Designing a minibinder against the tRNA methyltransferase TrmK

Our target is tRNA (adenine(22)-N(1))-methyltransferase TrmK from Mycoplasmoides, possibly one domain of it: MKRLTKILDLMLTNQLLIDVGADHGYLGIEALKQQKTKFVWNVEITKGPLLNAQNNFIRAGYVDQATFWTSDGFIKLPQTNATSATAVCAGMGTQTILKILKHLPIYVDQIILLTHTLGYKLRKWASENRWYVLAENYVASNHKIYELIYLVRDNRLSTKQYQSETDYWLGLKEFYETADNQLYFQQYWSEYLAKFSKIPAEKRSDYQTELIKLIENLINEKPIN

Our starting binder has 63 residues: MFLLIDIADPAAVEDELKDPSGLPWKLVDVSDHTDDAGRRFRALKYEPVESDDVTVFVRIDLD

Structure prediction before any mutation:
């Protein structure tokens, strides 16, 4: 899957990977194969997907390097741990990710977020909680464009921070202006502009009005591609 | 906390294997497998005595 490949390409090596919404466990298995991590916690809200993950880890030969948690995000996971962790929240919307992040354990010092909805509130949360931004990508898969946001605690890895409403809406300019992101950035925001512009001006929320204005200024001032 | 275990002795495995609450684990399954690389191993499946919210495995190589 292009989404898993992008996450793994960006992921720094770590001692513990927490895959929230692990599904079949493919991210954790591949992270172990590539030696990106030494141990995986697979987290799912129900037991069915975890049985599939267990069987897949068994077949891959990595089942003794994994733990399988039935938990609503981090709620049933330990609150403390001797080893720090990288957590991945992928394949879900921004509001679901924010709910999960409310219970983020202190030992999680890197987070990779992949949302299929607007990332504004994730970036605002990151700023309010003093995370540094290591990377951002637009990831195309199955006729959807996802926003990937990679956050770190260690300022030796990155000193970049979200500092403005423009940053919260669009992400950081040094990331969305790269050749790898330019086409998908323009496509993603053009789709939102078209969608919200169909709402009569007097019926738009302040949020929709602000976003339309931001995108129009960006498109009119300088074409992204 | 990782649940990494030296598996030379199954009884010692159960003594060293503790859930985050410090409660004992129970052995719920033992099964033999060949992984995709052709390596044979035995998987010991553990769950906490008082819950089923977490599962861990111990691997015993059979080759």
């Amino acid at each position: 899957m292009k989404r898993l490949t992008k996450i793994l390409d960006l992921m720094l090596t770590n001692q513990l990977l927490i895959d929230v919404g692990a599904d079949h466990g493919y991210l954790g298995i591949e992270a172990l194969k590539q030696q990106k991590t030494k141990f995986v916690w697979n987290v799912e809200i129900t037991k069915g997907p975890l049985l599939n993950a267990q069987n897949n880890f068994i077949r891959a030969g990595y089942v003794d390097q994994a733990t399988f948690w039935t938990s609503d995000g981090f709620i049933k996971l330990p609150q403390t741990n001797a080893t720090s962790a990288t957590a991945v929240c992928a394949g879900m919307g921004t509001q679901t990710i924010l709910k999960i992040l409310k219970h983020l354990p202190i030992y999680v010092d890197q987070i990779i977020l992949l949302t299929h909805t607007l990332g504004y509130k994730l970036r605002k949360w990151a700023s309010e909680n003093r995370w540094y931004v290591l990377a951002e990508n637009y990831v195309a898969s199955n006729h959807k464009i996802y926003e990937l946001i990679y956050l770190v605690r260690d300022n030796r890895l990155s000193t970049k921070q979200y500092q403005s409403e423009t940053d919260y809406w669009l992400g950081l300019k040094e990331f969305y202006e790269t050749a790898d992101n330019q086409l998908y950035f323009q496509q993603y925001w053009s789709e939102y502009l078209a969608k919200f512009s169909k709402i009569p001006a007097e019926k738009r929320s302040d949020y929709q009005t602000e976003l339309i204005k931001l995108i129009e200024n960006l498109i009119n001032e300088k074409p992204i591609n | 906390m990782f649940l990494l275990i030296d598996i030379a002795d199954p009884a010692a495995v159960e003594d060293e294997l503790k859930d985050p609450s410090g409660l004992p684990w129970k052995l719920v399954d033992v099964s033999d497998h060949t992984d995709d690389a052709g390596r044979r191993f035995r998987a010991l499946k553990y769950e906490p005595v008082e819950s089923d919210d977490v599962t861990v495995f111990v691997r015993i190589d059979l080759d």

The structures here are all computed, so every effect on binding is a prediction and none is a measurement.

The site centres on a target strand and a neighbouring helix. The binder's fourth strand runs alongside target residues T67 to T70, with backbone hydrogen bonds from binder D53 to target T70 and binder T55 to target F68. Binder H33 and F41 rest against I58 on the target helix, while binder D52 and D53 form salt bridges with target K47 and K76. Each step makes one swap in the current lead, the best design so far.

Step 1. Given F to Y at position 57, the variant is expected to fall far short of the starting design in binding. Binder F57, on the fourth strand, nestles among target Q54, V63 and F68. With tyrosine, the complex cannot be modelled confidently. The added hydroxyl may be hard to accommodate in these largely nonpolar surroundings.

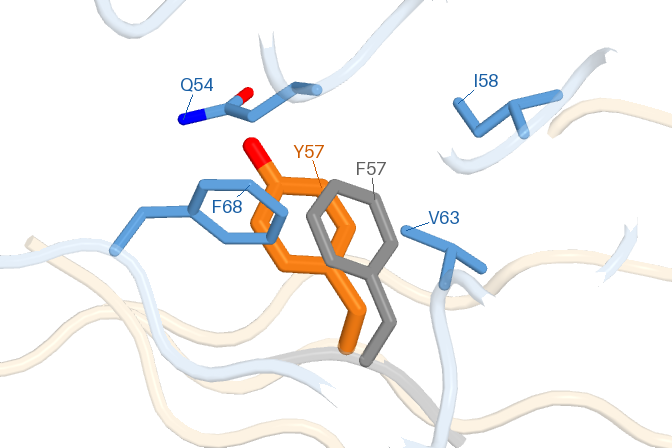
F to Y at position 57, overlaid on the earlier pose near target Q54, I58, V63 and F68, with the old side chain gray, the new one orange and target residues blue. Here and below, any dashes link polar atoms that lie close in one sampled model; a bond that most other predictions lack is treated as absent in the text.

Step 2. With D to K at position 52 included, the binder is predicted to outbind the current lead. This loop residue gives up its salt bridge with target K47 and hydrogen-bonds to it through the backbone instead. Putting lysine near lysine would ordinarily look unfavorable, so the contacts do not readily explain the gain. We carry K52 forward.

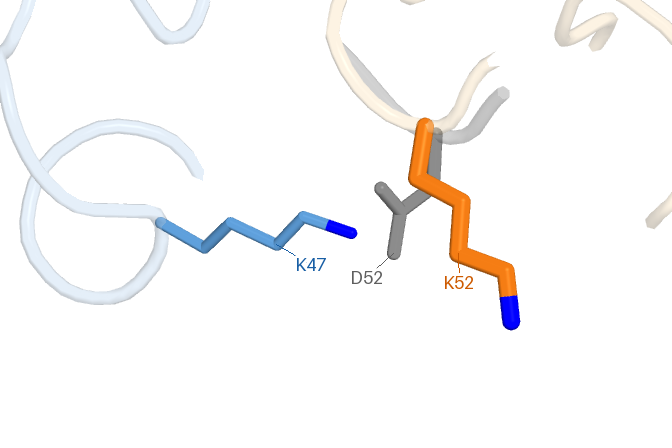
D to K at position 52, with target K47.

Step 3. In the modelled complex, R to M at position 59 sharply reduces affinity. Binder R59, on the fourth strand, hydrogen-bonds to the backbone of target G61 and lies against target D64. The variant finds no reliable placement. Methionine is long too, but it lacks the charge and hydrogen-bond donors that probably matter here.

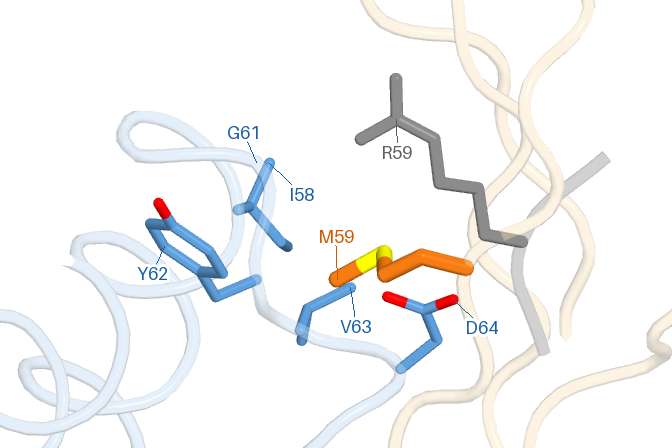
R to M at position 59, overlaid on the earlier pose near target G61, V63 and D64.

Step 4. Our model estimates that F to N at position 2 boosts binding. The phenylalanine, in the binder's N-terminal loop, has no lasting target contact, and the asparagine only grazes target F39. The larger change is next door: binder L3 now meets target L16, and binder L4 meets target T67 and W69. Asparagine may let the loop settle where these leucines can reach the target. The current lead now carries N2 and K52.

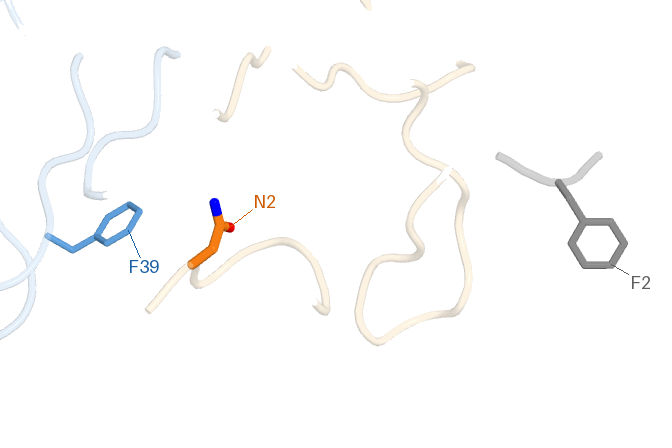
F to N at position 2, with the old binder overlaid on the new pose near target F39.

Step 5. For L to A at position 4, the prediction flags a loss of affinity. Binder L4 leans on target T67 and W69, whereas alanine holds no contact. Binder L3 moves over to W69 but leaves target L16. A methyl group seems too small to cover this patch.

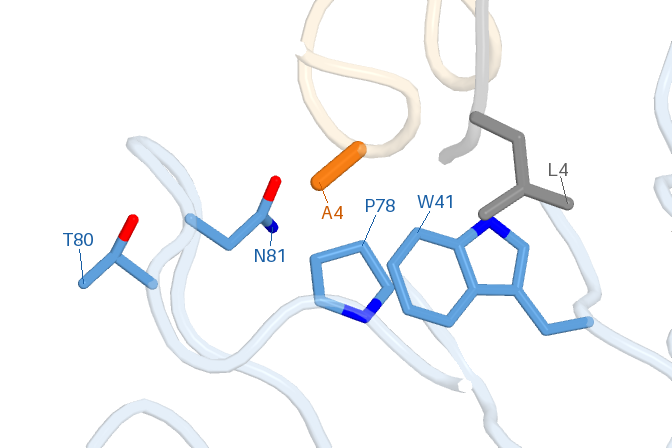
L to A at position 4, with the old binder overlaid on the new pose near target W41, P78, T80 and N81.

Step 6. As for D to S at position 9, the binder is predicted to end up binding worse. Neither loop residue keeps contact with the target. Yet the pose shifts, parting binder L3 from target L16 and binder L4 from target T67. The effect appears indirect, perhaps through the shape of the loop.

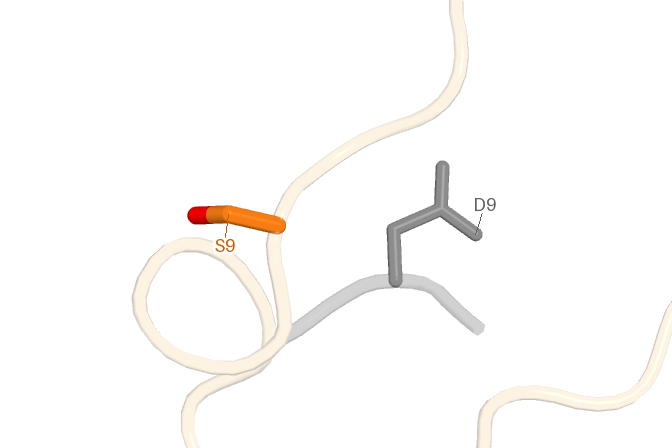
D to S at position 9, with the old binder overlaid on the new pose and no target residue close enough to draw.

Step 7. Given L to Y at position 3, we expect the variant to bind less well than the current lead. The leucine's contact with target L16 disappears, tyrosine makes no stable replacement, and binder L4 loses target T67. The larger, more polar ring probably fits this spot poorly.

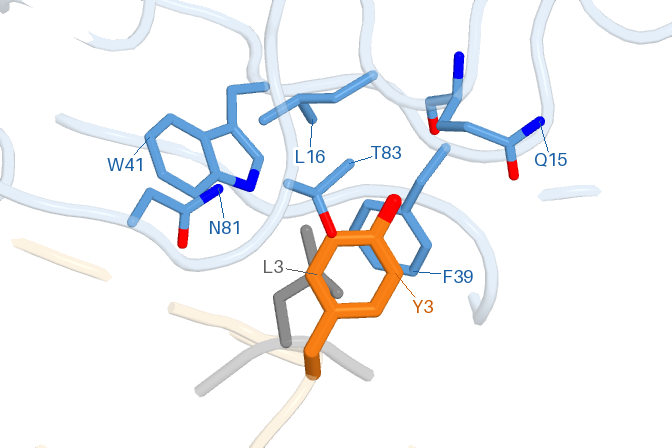
L to Y at position 3, near target L16, F39 and W41.

Step 8. With N to D at position 2 in place, the binder is predicted to underperform the current lead by a wide margin. The light touch on target F39 goes, along with the hold of binder L3 and L4 on target L16, T67 and W69. Aspartate is nearly the same size as asparagine, so its charge or altered hydrogen bonding may be what unsettles the loop.

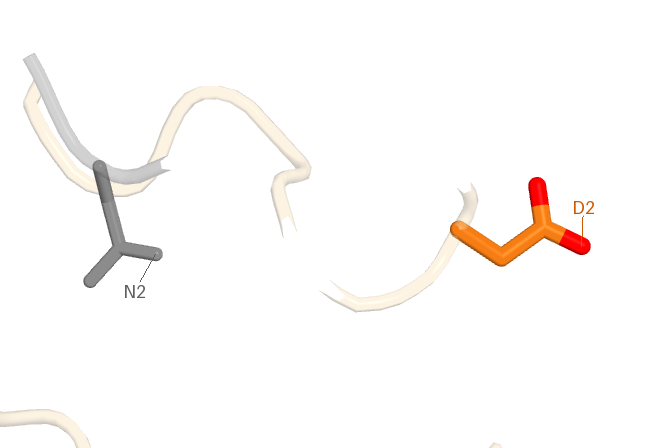
N to D at position 2, with the old binder overlaid on the new pose and no target residue within drawing range.

Step 9. For the complex, L to N at position 27 is computed to cause a large drop in affinity. Binder L27 sits on the second strand without any steady target contact, yet the variant has no dependable pose. Interface contacts cannot explain this, though the leucine may support the binder's own fold.

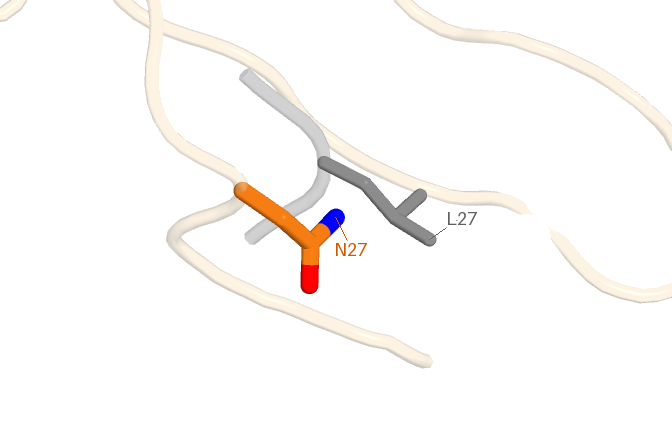
L to N at position 27, overlaid on the earlier pose, with no target residue near enough to show.

Step 10. Our model estimates that F to Y at position 57, now alongside N2 and K52, diminishes binding. This time the tyrosine keeps the contacts with target Q54, V63 and F68, reaches target I58 and hydrogen-bonds to Q54. However, binder L3 and L4 let go of the target. Accommodating the hydroxyl may disturb the wider fit, which would also agree with step 1.

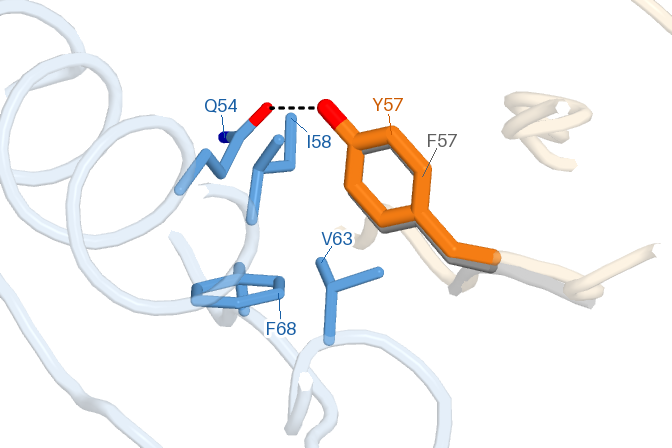
F to Y at position 57, among target Q54, I58, V63 and F68.

Step 11. On L to T at position 4, the model flags weaker binding. Threonine does not keep the leucine's contacts with target T67 and W69, and binder L3 leaves target L16. Binder M1 and N2 gain hydrogen bonds to target W41, and M1 touches target P78, but these evidently do not compensate. Together with alanine, this suggests position 4 needs a longer nonpolar side chain.

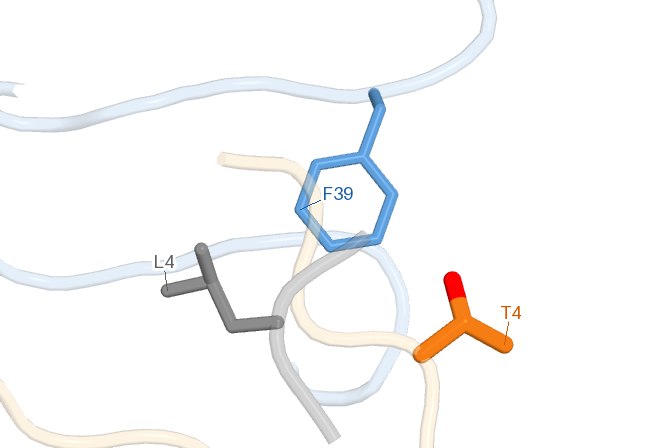
L to T at position 4, with the old binder overlaid on the new pose near target F39.

Step 12. As for H to I at position 33, predicted binding ends up far worse. Binder H33, on the second strand, rests against target I58. Another isoleucine might seem a natural partner, but no trustworthy pose emerges. Histidine's flat shape or its polar nitrogens may be needed.

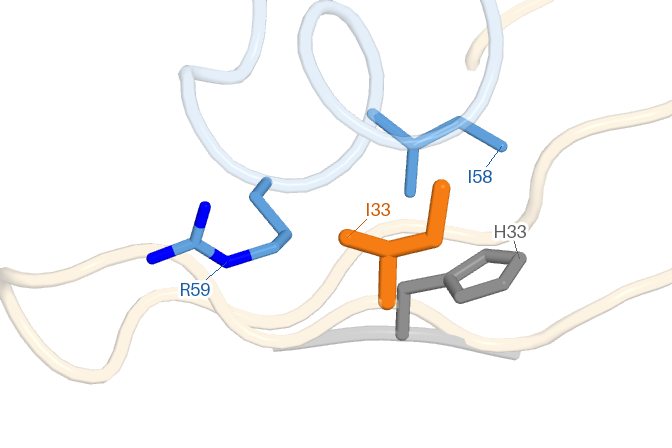
H to I at position 33, overlaid on the earlier pose near target I58 and R59.

Step 13. Given L to V at position 3, the variant is expected to trail the current lead. Valine does not hold target L16 as leucine does, and binder L4 comes away from target T67 and W69. Since both a shorter side chain and a bulkier one lose L16, leucine's particular reach and shape seem to count.

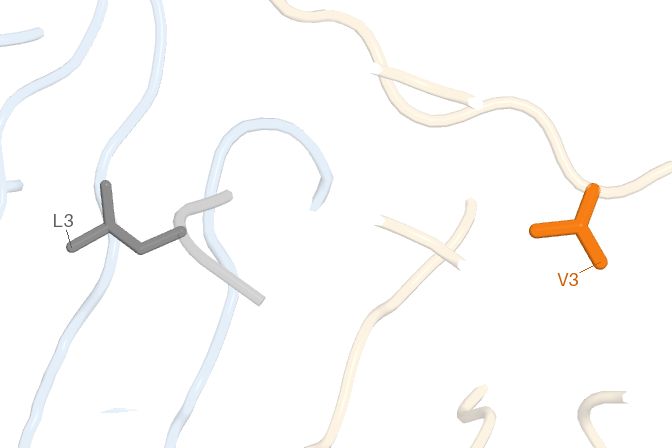
L to V at position 3, with the old binder overlaid on the new pose and no target residue close enough to draw.

Step 14. With N to Q at position 2 included, the binder is predicted to bind more weakly. Glutamine keeps the amide but adds a carbon. It no longer brushes target F39, the pose shifts, and binder L3 and L4 both lose their contacts. Considering phenylalanine and aspartate as well, the loop appears to prefer a short, neutral side chain here.

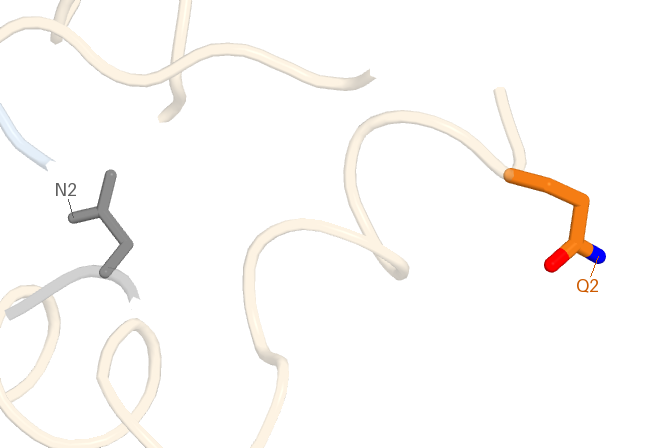
N to Q at position 2, with the old binder overlaid on the new pose and no target residue within drawing range.

Step 15. In the modelled complex, D to Q at position 35 lowers affinity greatly. Both versions of this second-strand residue lie against target G61, so the contacts leave the loss unexplained. The aspartate's charge or shorter length could matter.

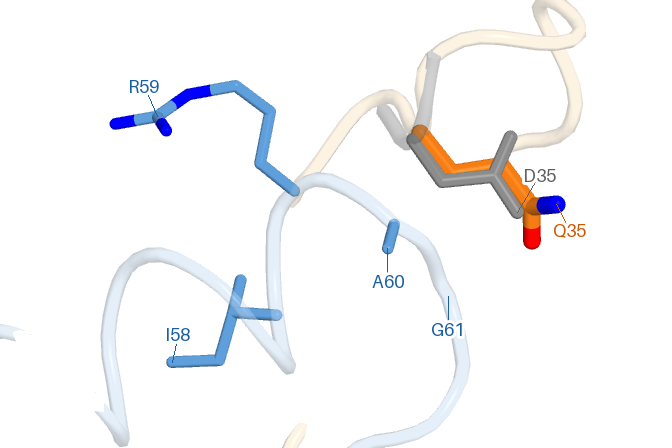
D to Q at position 35, near target I58, R59, A60 and G61.

Step 16. Our model estimates that F to L at position 41 weakens binding severely. Binder F41, on the third strand, presses against target I58, and with leucine the model cannot place the binder reliably. Leucine is still hydrophobic, so the ring's broad face is probably what is missed.

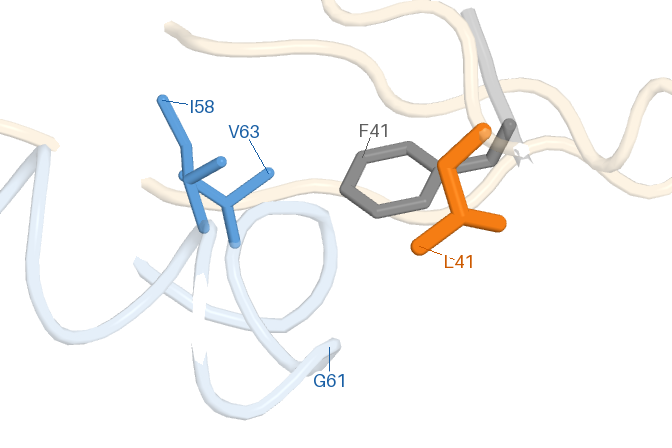
F to L at position 41, overlaid on the earlier pose near target I58, G61 and V63.

Step 17. For H to F at position 33, the prediction flags a large loss of affinity. Phenylalanine offers target I58 a flat ring, as histidine does, yet the pose is again uncertain. Because isoleucine also fares badly, histidine's polarity or compact ring seems more important than hydrophobicity.

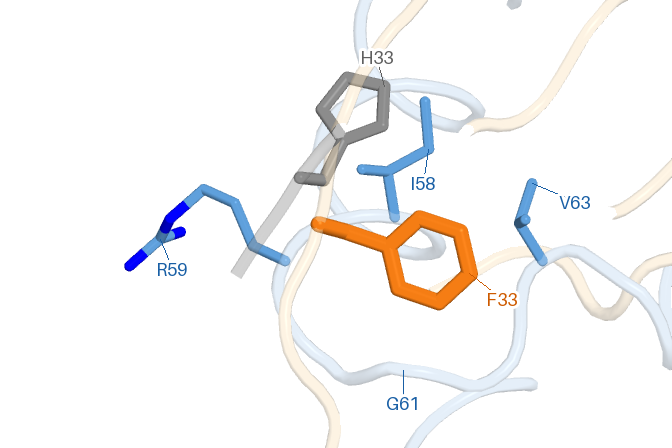
H to F at position 33, overlaid on the earlier pose near target I58, R59, G61 and V63.

The best design overall comes from step 4 and combines D to K at position 52 with F to N at position 2. It has a confidently modelled interface and is predicted to bind far better than the starting design.

Here is its sequence: MNLLIDIADPAAVEDELKDPSGLPWKLVDVSDHTDDAGRRFRALKYEPVESKDVTVFVRIDLD

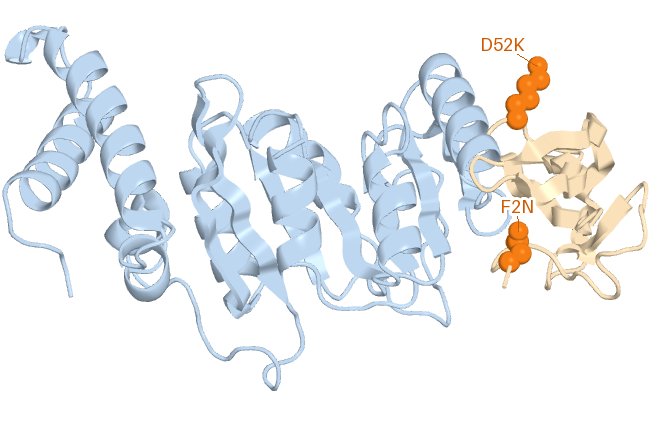
The whole final complex, with the target pale blue, the binder pale orange and the changed side chains, N2 and K52, as orange spheres.

So what does this target want? The predictions favor phenylalanine at binder position 57 against target Q54, V63 and F68, phenylalanine at 41 and histidine at 33 against target I58, and aspartate at 35 and arginine at 59 beside target G61. The final model also keeps the backbone pairing with target F68 and T70, and has salt bridges from binder D36 and D53 to target R59 and K76, although no swap tests these.

At the N-terminus, the predictions favor leucines at binder positions 3 and 4 to cover target L16, T67 and W69, apparently helped by asparagine at 2. They also prefer lysine to aspartate at 52, though it has no steady contact in the final model. They argue against adding a hydroxyl at 57, making 33 purely hydrophobic, removing the ring at 41 or the charges at 35 and 59, and resizing either leucine. They also caution against casually replacing binder D9 or L27, which appear to matter without touching the target.